# Reshaping a nanobody against ribosomal RNA methyltransferase H

We start with a nanobody of 113 residues, lying across a helix and the neighboring strand and loops of its target, ribosomal RNA large subunit methyltransferase H from an unclassified Candidatus Pelagibacter. All the structures and outcomes here are computed predictions; none comes from an experiment.

The target sequence, possibly a single domain: MKIEILCEGKIKRDHNINLCNEYCDRVRKLKRSGVTELKINKLSPNILNNIKKKNQTLYVLSENGKFIGTKDLLYIIKNSLMKCNKIIYFVIGNANGLNFDYKNYVNLSLGKLTFTHSLTRLIFCEQIYRCVTQLINHPYHKE

The starting nanobody: DVQLVESGGGLVQPGGSLRLSCAASESISEFNTNAWYRQGPGEQRELVAVIIGGRVIQYADSVKGRFTISRDNAKNMVYLLMSNLRPEDTAVYYCNRDQGGPWGQGTQVTVSS

Structure prediction before any mutation:
Amino acid sequence: MKIEILCEGKIKRDHNINLCNEYCDRVRKLKRSGVTELKINKLSPNILNNIKKKNQTLYVLSENGKFIGTKDLLYIIKNSLMKCNKIIYFVIGNANGLNFDYKNYVNLSLGKLTFTHSLTRLIFCEQIYRCVTQLINHPYHKE
Amino acid sequence: DVQLVESGGGLVQPGGSLRLSCAASESISEFNTNAWYRQGPGEQRELVAVIIGGRVIQYADSVKGRFTISRDNAKNMVYLLMSNLRPEDTAVYYCNRDQGGPWGQGTQVTVSS
């Protein structure tokens, strides 16, 4: 299964994107988890339309979404694997919020704190990697 | 593919209550995302309520405090308890699992004075 993170707005080249790419590489090395790829792309109206037409699974990360923990994210990933989903999508809004009709999608929140878009993306990449390591009992996920 | 069958719709007066039911062909796992959507005449389908596992994740602002999503894993059922119904709640209601397709036929809810 592939996981794709869709970012609204420009993806800046900074240290945080380099760290995100490191987590993407680590996920790709743990293909036996069932998660074969983690990718980061820019959100576009064309991508949203294709997701909608194909009835593909999409979650929105927003400050107004329901607060979720690592266990909830793990449940989402496990369920998508059990259903043999080929891909699932997560949308991250820009610093000024989301510029599409997000209310008709399932909205999730990583917490009550306000982070920069770049830091939110990094935190989410780490959480995906942590979930992937839990699927295979890799020592990284030890809490 | 999971087959989902909606039931429990009908004609009701404003302020009334209905319970919608969603029967599924496959067992509900603790990880499933179960949702209710609705589509009014000439409108786009809108999200009404979402439950992931045993946790209610979302209600549309227009239904908060009036509608309750729940599930019964033993009966393989998802419910939408609707109370204090308004004419603007008139729609075909659809259940959905894991944001998948295909959509069922839905169940008509009509709220009229």
């Amino acid at each position: 299964m592939k996981i794709e993170i869709l970012c609204e707005g420009k993806i800046k080249r900074d240290h945080n994107i380099n760290l995100c790419n490191e987590y993407c590489d680590r996920v790709r090395k743990l293909k036996r988890s069932g998660v074969t790829e983690l990718k980061i792309n820019k959100l576009s109206p064309n991508i949203l339309n294709n997701i909608k037409k194909k009835n593909q699974t999409l979650y929105v990360l927003s400050e107004n979404g329901k607060f979720i923990g690592t266990k909830d994210l793990l449940y989402i990933i496990k369920n998508s694997l059990m259903k043999c989903n080929k891909i699932i999508y997560f949308v991250i809004g820009n610093a000024n919020g989301l510029n599409f009709d997000y209310k008709n999608y399932v909205n999730l929140s990583l917490g009550k704190l306000t982070f920069t878009h770049s830091l939110t993306r990094l935190i989410f990449c780490e959480q995906i990697y942590r979930c992937v390591t839990q699927l295979i009992n890799h020592p990284y996920h030890k809490e | 593919d999971v087959q989902l069958v909606e039931s429990g719709g009908g004609l009701v007066q404003p302020g009334g209550s209905l319970r919608l039911s969603c029967a599924a062909s496959e067992s509900i796992s603790e990880f499933n995302t179960n949702a209710w959507y609705r589509q009014g005449p000439g409108e786009q389908r809108e999200l009404v309520a979402v439950i992931i596992g045993g946790r209610v994740i979302q209600y549309a602002d227009s239904v908060k405090g009036r509608f309750t999503i729940s599930r019964d894993n033993a009966k393989n059922m998802v419910y939408l308890l609707m109370s204090n119904l308004r004419p603007e709640d008139t729609a075909v209601y659809y259940c959905n699992r894991d944001q998948g397709g295909p959509w069922g036929q839905g169940t008509q809810v009509t709220v009229s004075s």

Numbering is sequential along each chain, with no antibody scheme. In CDR1, the binder's F31 rests on the target helix at Y75, K78, N79 and M82, while its N32 hydrogen-bonds to the target's N79. In CDR2, the binder's I52 touches the target's I76, and its R55 pairs with the target's D72. In CDR3, the binder's D98 forms a salt bridge with the target's K83, and its Q99 bonds to the backbone of the target's L58.

Every mutation is in the binder, and each design is built on and compared with the best design so far.

## 1. V56→W

The V56→W mutation in CDR2 is predicted to boost affinity for the target. Valine only grazes the target's K66, whereas tryptophan lies against both G65 and K66. A broad ring probably suits this loop, where glycine leaves the backbone exposed and lysine offers a long hydrocarbon stem.

The pose also shifts. The binder's F31 gives up the target's K78, N79 and M82 for D72, and the binder's D98 now meets the target's Y75. We carry W56 forward.

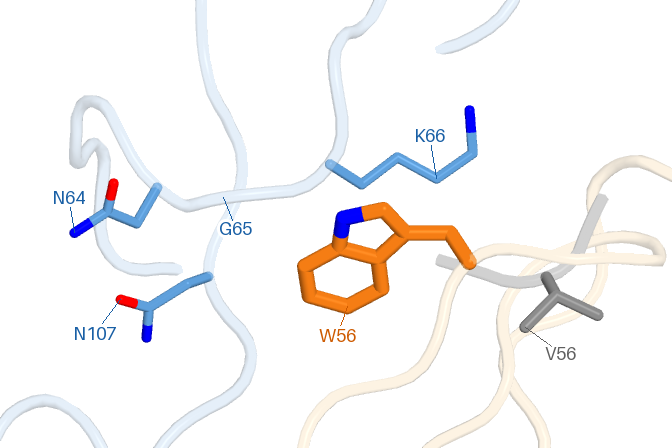
V56→W beside the target's G65 and K66, with the old side chain in gray, the new one in orange and target residues in blue. Here and below, any dashes link polar atoms that lie close in one sampled model; only those that persist from model to model count as bonds in the text.

## 2. D98→Y

The predicted effect of D98→Y, in CDR3, on binding is negative. Aspartate touches and hydrogen-bonds to the target's Y75. Tyrosine instead settles among the target's T57, Y59, Y105 and V106, bonding to the backbone of L58 and V106.

That looks attractive, but the binder moves and loses other contacts, including the bond from its N32 to the target's Y75. Those losses may outweigh the local gain. D98 stays.

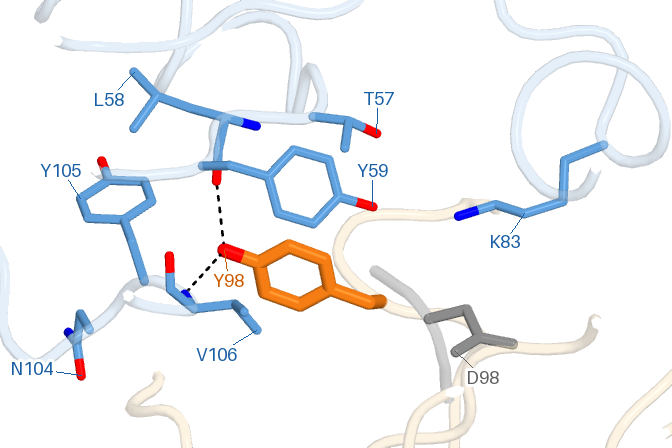
D98→Y with the target's T57, L58, Y59, Y105 and V106.

## 3. F31→W

For F31→W, in CDR1, the prediction is a loss of affinity. Both rings lie against the target's D72 and Y75, so the extra bulk finds no new partner. The contacts alone don't explain the decline, and we keep phenylalanine.

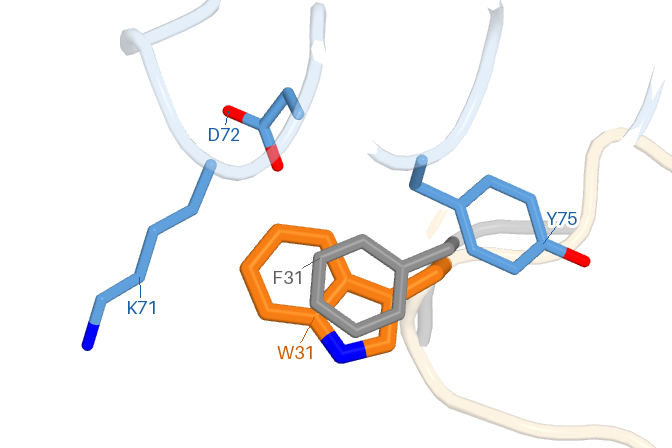
F31→W next to the target's K71, D72 and Y75.

## 4. D98→L

With D98→L, the call is much worse predicted binding. The model can no longer place the binder reliably, so we have no new contacts to read. Leucine cannot make aspartate's hydrogen bond to the target's Y75, and a purely hydrophobic side chain may be a poor match here. We drop it.

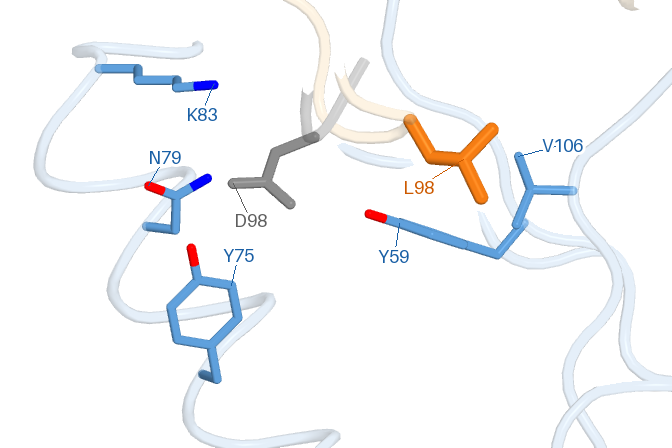
D98→L laid onto the earlier design's pose, near the target's Y59, Y75, N79, K83 and V106.

## 5. I52→Y

The I52→Y mutation in CDR2 severely compromises predicted affinity. Isoleucine sits against the target's K66, while tyrosine lies on the helix at Y75 and I76. The pose changes, and the binder's F31 loses the target's D72 as its N32 loses the bond to the target's Y75. The larger ring plausibly competes with CDR1 for room on the helix. I52 stays.

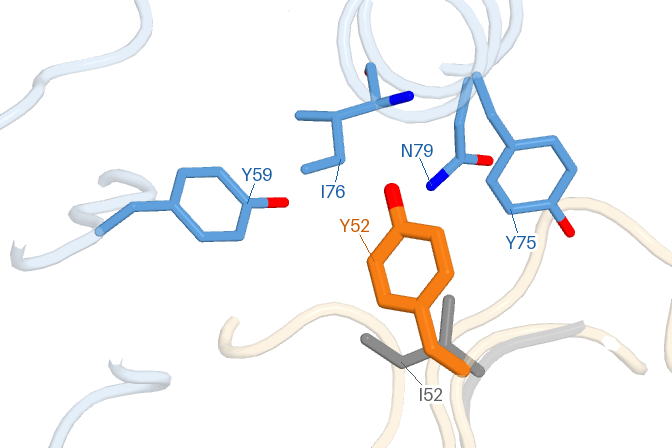
I52→Y by the target's Y75, I76 and N79, with the old binder laid onto the new pose.

## 6. I57→V

The effect of I57→V on predicted binding is positive. In the current pose, neither side chain at this CDR2 position holds a steady contact with the target, so the contacts offer no explanation. Removing a methyl group might help the loop settle beside the binder's W56, but that is a guess. V57 joins W56 in the best design so far.

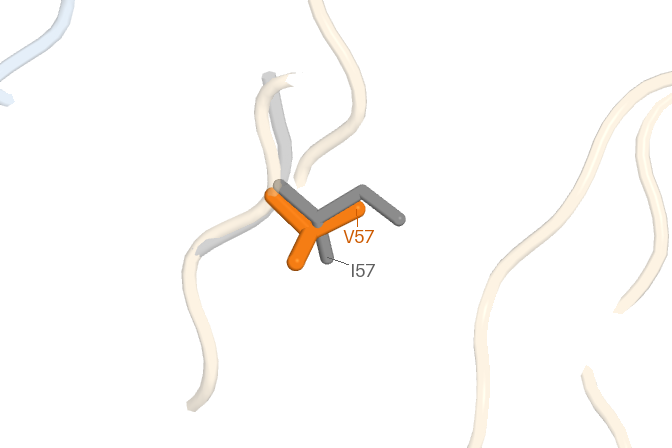
I57→V, with no target residue close enough to be drawn.

## 7. D98→Y

Now take D98→Y with V57 in place. The predicted outcome is a large loss of affinity. Again, position 98 leaves the target's Y75, and tyrosine lies against the target's Y59, Y105 and V106 while bonding to the backbone of L58 and V106. The pose shifts, and the binder's T33 and L47 both lose the target's V106. Good contacts at one residue evidently don't guarantee a better complex. We keep D98.

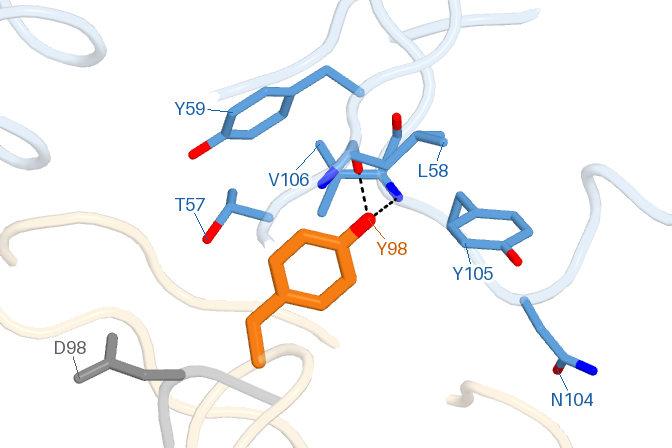
D98→Y among the target's L58, Y59, Y105 and V106, with the old binder laid onto the new pose.

## 8. W56→D and Q99→N

For W56→D together with Q99→N, our call is far worse predicted binding, and no dependable pose emerges. Aspartate removes the ring that covers the target's G65 and K66. Asparagine shortens the CDR3 side chain that touches the target's T57 and bonds to the backbone of L58. Either could be damaging, and we cannot separate them. Both are discarded.

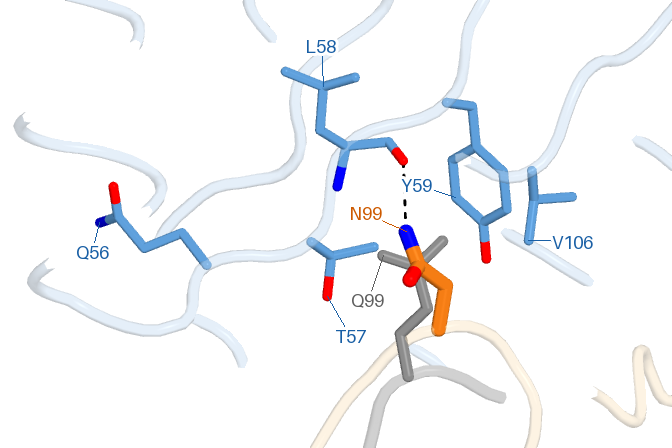
Q99→N near the target's T57, L58 and Y59.

## 9. R97→N and D98→Y

The R97→N and D98→Y mutations together boost predicted affinity. Position 97 only brushes the target's K83, before and after. Tyrosine again leaves the target's Y75 for T57, Y59 and V106, its hydroxyl well suited to bonding with the backbone of L58 and V106. In the shifted pose, the binder's F31 adds the target's I68 and I76.

Compare design 7, which differs only in having arginine at 97. Replacing that arginine turns a large predicted loss into a gain, perhaps by removing a positive charge near the target's K83. We haven't seen R97→N alone, so we carry the two forward as a pair.

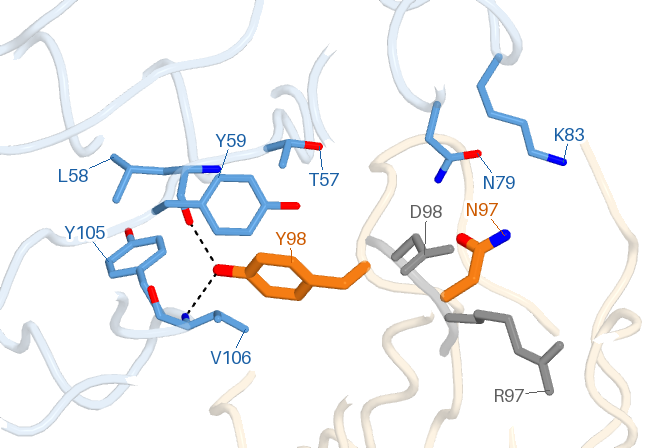
R97→N and D98→Y with the target's T57, L58, Y59, K83 and V106.

## 10. S29→A and Y98→G

The combined effect of S29→A and Y98→G on predicted binding is strongly negative, leaving the binder without a trustworthy placement. Serine, in CDR1, hardly reaches the target's Y75. Glycine, however, removes the whole side chain anchored at the target's T57, L58, Y59 and V106. That is the likelier cause, though this design doesn't isolate it. Neither mutation is kept.

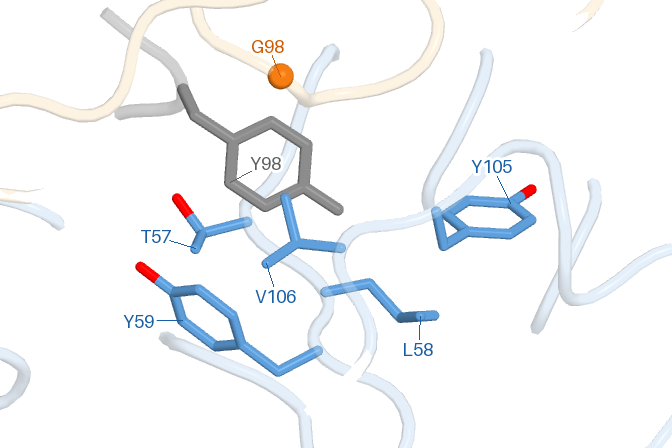
Y98→G beside the target's T57, L58, Y59 and V106.

## 11. F31→W

We return to F31→W in the current background, and the prediction is a loss of affinity. Phenylalanine now nestles among the target's K66, I68, D72, Y75, I76 and L108. Tryptophan keeps K66, D72 and Y75 but loses the hydrophobic I68, I76 and L108. The bigger ring seems unable to seat as closely, so F31 stays.

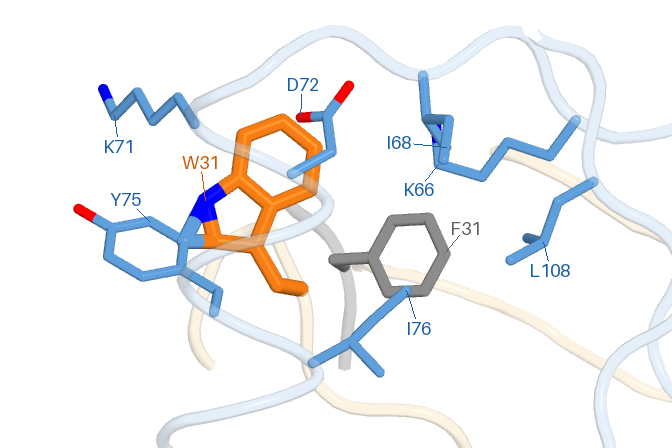
F31→W among the target's K66, I68, D72, Y75, I76 and L108.

## 12. Y98→R

Y98→R is called far worse for predicted binding, with no convincing pose. This time position 98 changes alone, so we can attribute the loss to it. Arginine is long and can donate hydrogen bonds, but it replaces the ring lying against the target's Y59 and V106 with a flexible, charged chain. The target's nearby K83 may also disfavor that charge. We keep Y98.

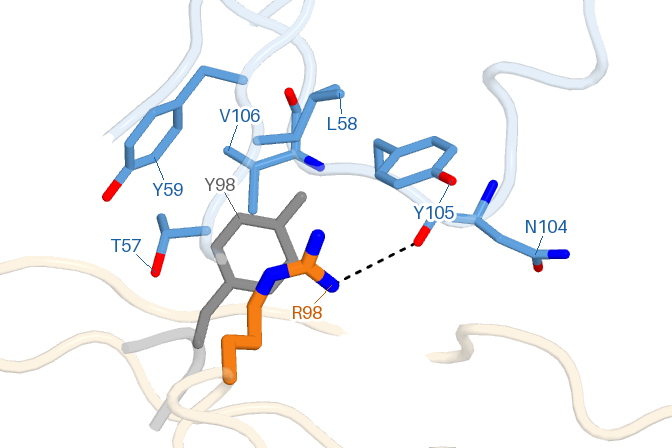
Y98→R near the target's T57, L58, Y59 and V106.

## 13. F31→W and G54→E

The F31→W and G54→E mutations are predicted to compromise affinity. The pose shifts, and of phenylalanine's partners on the target, tryptophan retains only Y75. Position 54, in CDR2, has no lasting contact as either glycine or glutamate. The result agrees with the earlier tryptophan designs, but we cannot tell what glutamate contributes. We leave both behind.

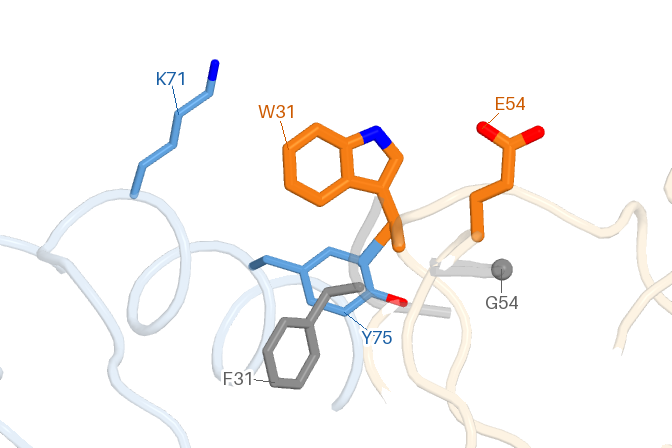
F31→W and G54→E, with the target's K71 and Y75 drawn and the old binder laid onto the new pose.

## 14. S29→G and N97→S

The expected effect of S29→G with N97→S on binding is negative. Glycine gives up a faint contact with the target's Y75, while serine at 97 gains a hydrogen bond to the target's K83. Elsewhere, the binder's framework residue D61 loses its salt bridge with the target's K103. That loss, or a looser CDR1, may offset the new bond, though we can't blame either mutation alone. Neither goes forward.

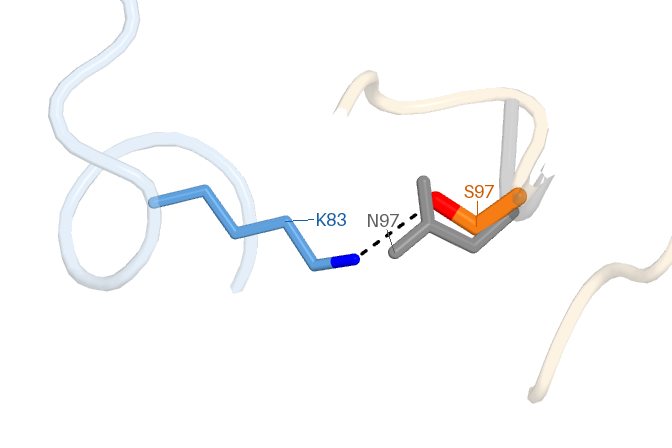
N97→S beside the target's K83.

## 15. S29→F and N97→Q

For S29→F with N97→Q, the predicted outcome is a gain of affinity. Where serine skims the target's Y75, phenylalanine rests on M82, a natural hydrophobic partner for a ring. Glutamine, longer than asparagine, now lies against the target's K83.

The binder shifts, too. Its E30 meets the target's Y75, and its F31 trades the target's I68, D72 and I76 for K78 and N79. Better coverage of this end of the helix may explain the gain. We keep both mutations, and they share the credit.

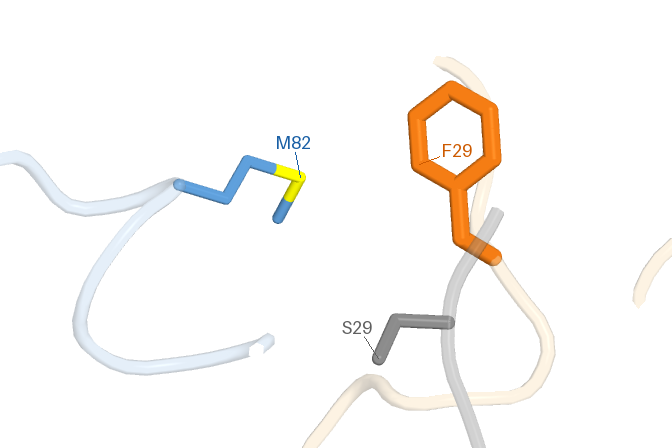
S29→F by the target's M82, with the old binder laid onto the new pose.

## 16. E30→T

For E30→T, in CDR1, the call is much weaker predicted binding. Glutamate lies against the target's Y75, which the shorter, branched threonine scarcely reaches. The neighbors suffer as well: the binder's F29, F31 and N32 lose their contacts with the target's M82, K78 and N79, respectively. Glutamate probably helps hold the whole loop on the helix, and new bonds outside CDR1 don't compensate. E30 stays.

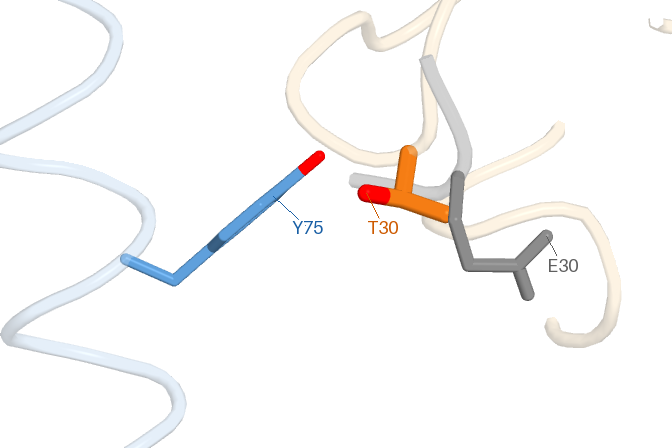
E30→T next to the target's Y75.

## The final design

The best overall is design 15, carrying S29→F, V56→W, I57→V, R97→Q and D98→Y relative to the start. Its predicted binding is far better than the starting nanobody's, and its interface is modelled with confidence.

The final sequence: DVQLVESGGGLVQPGGSLRLSCAASESIFEFNTNAWYRQGPGEQRELVAVIIGGRWVQYADSVKGRFTISRDNAKNMVYLLMSNLRPEDTAVYYCNQYQGGPWGQGTQVTVSS

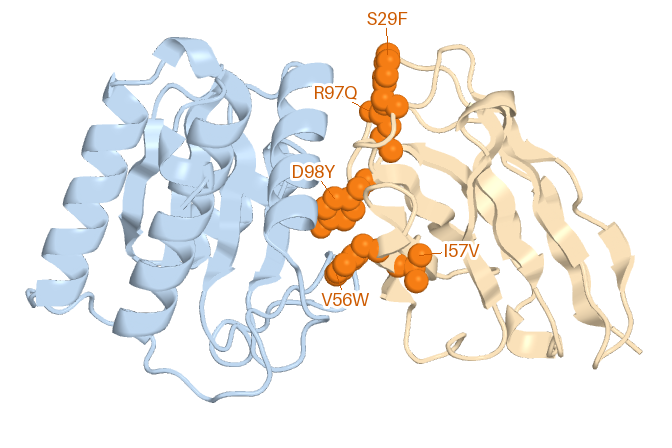
The final complex, with the target in pale blue, the binder in pale orange and side chains that differ from the start as orange spheres.

## What this target wants from a binder

On the target helix, from Y75 to M82, the predictions favor a close-fitting CDR1. That means phenylalanine at binder position 31, the reach of glutamate at 30, and asparagine at 32 to bond with the target's N79. Phenylalanine at 29 is favored in company with glutamine at 97.

In CDR2, they favor a broad aromatic at 56. In the final model, this tryptophan covers the target's K66, I68, D72, V106 and L108. Compact aliphatic residues flank it, isoleucine at 52 and valine at 57.

At the target's T57, L58, Y59 and V106, they favor tyrosine at binder position 98, combining a ring with hydrogen bonds to the backbone, but only once arginine at 97 has given way to a neutral polar residue. Glutamine at 99 adds its own bond to the target's L58 backbone.

The predictions argue against extra bulk at binder positions 31 and 52, threonine at 30, and leucine or arginine at 98. Above all, they favor judging each side chain with its neighbors, because similar local contacts can accompany either a gain or a loss.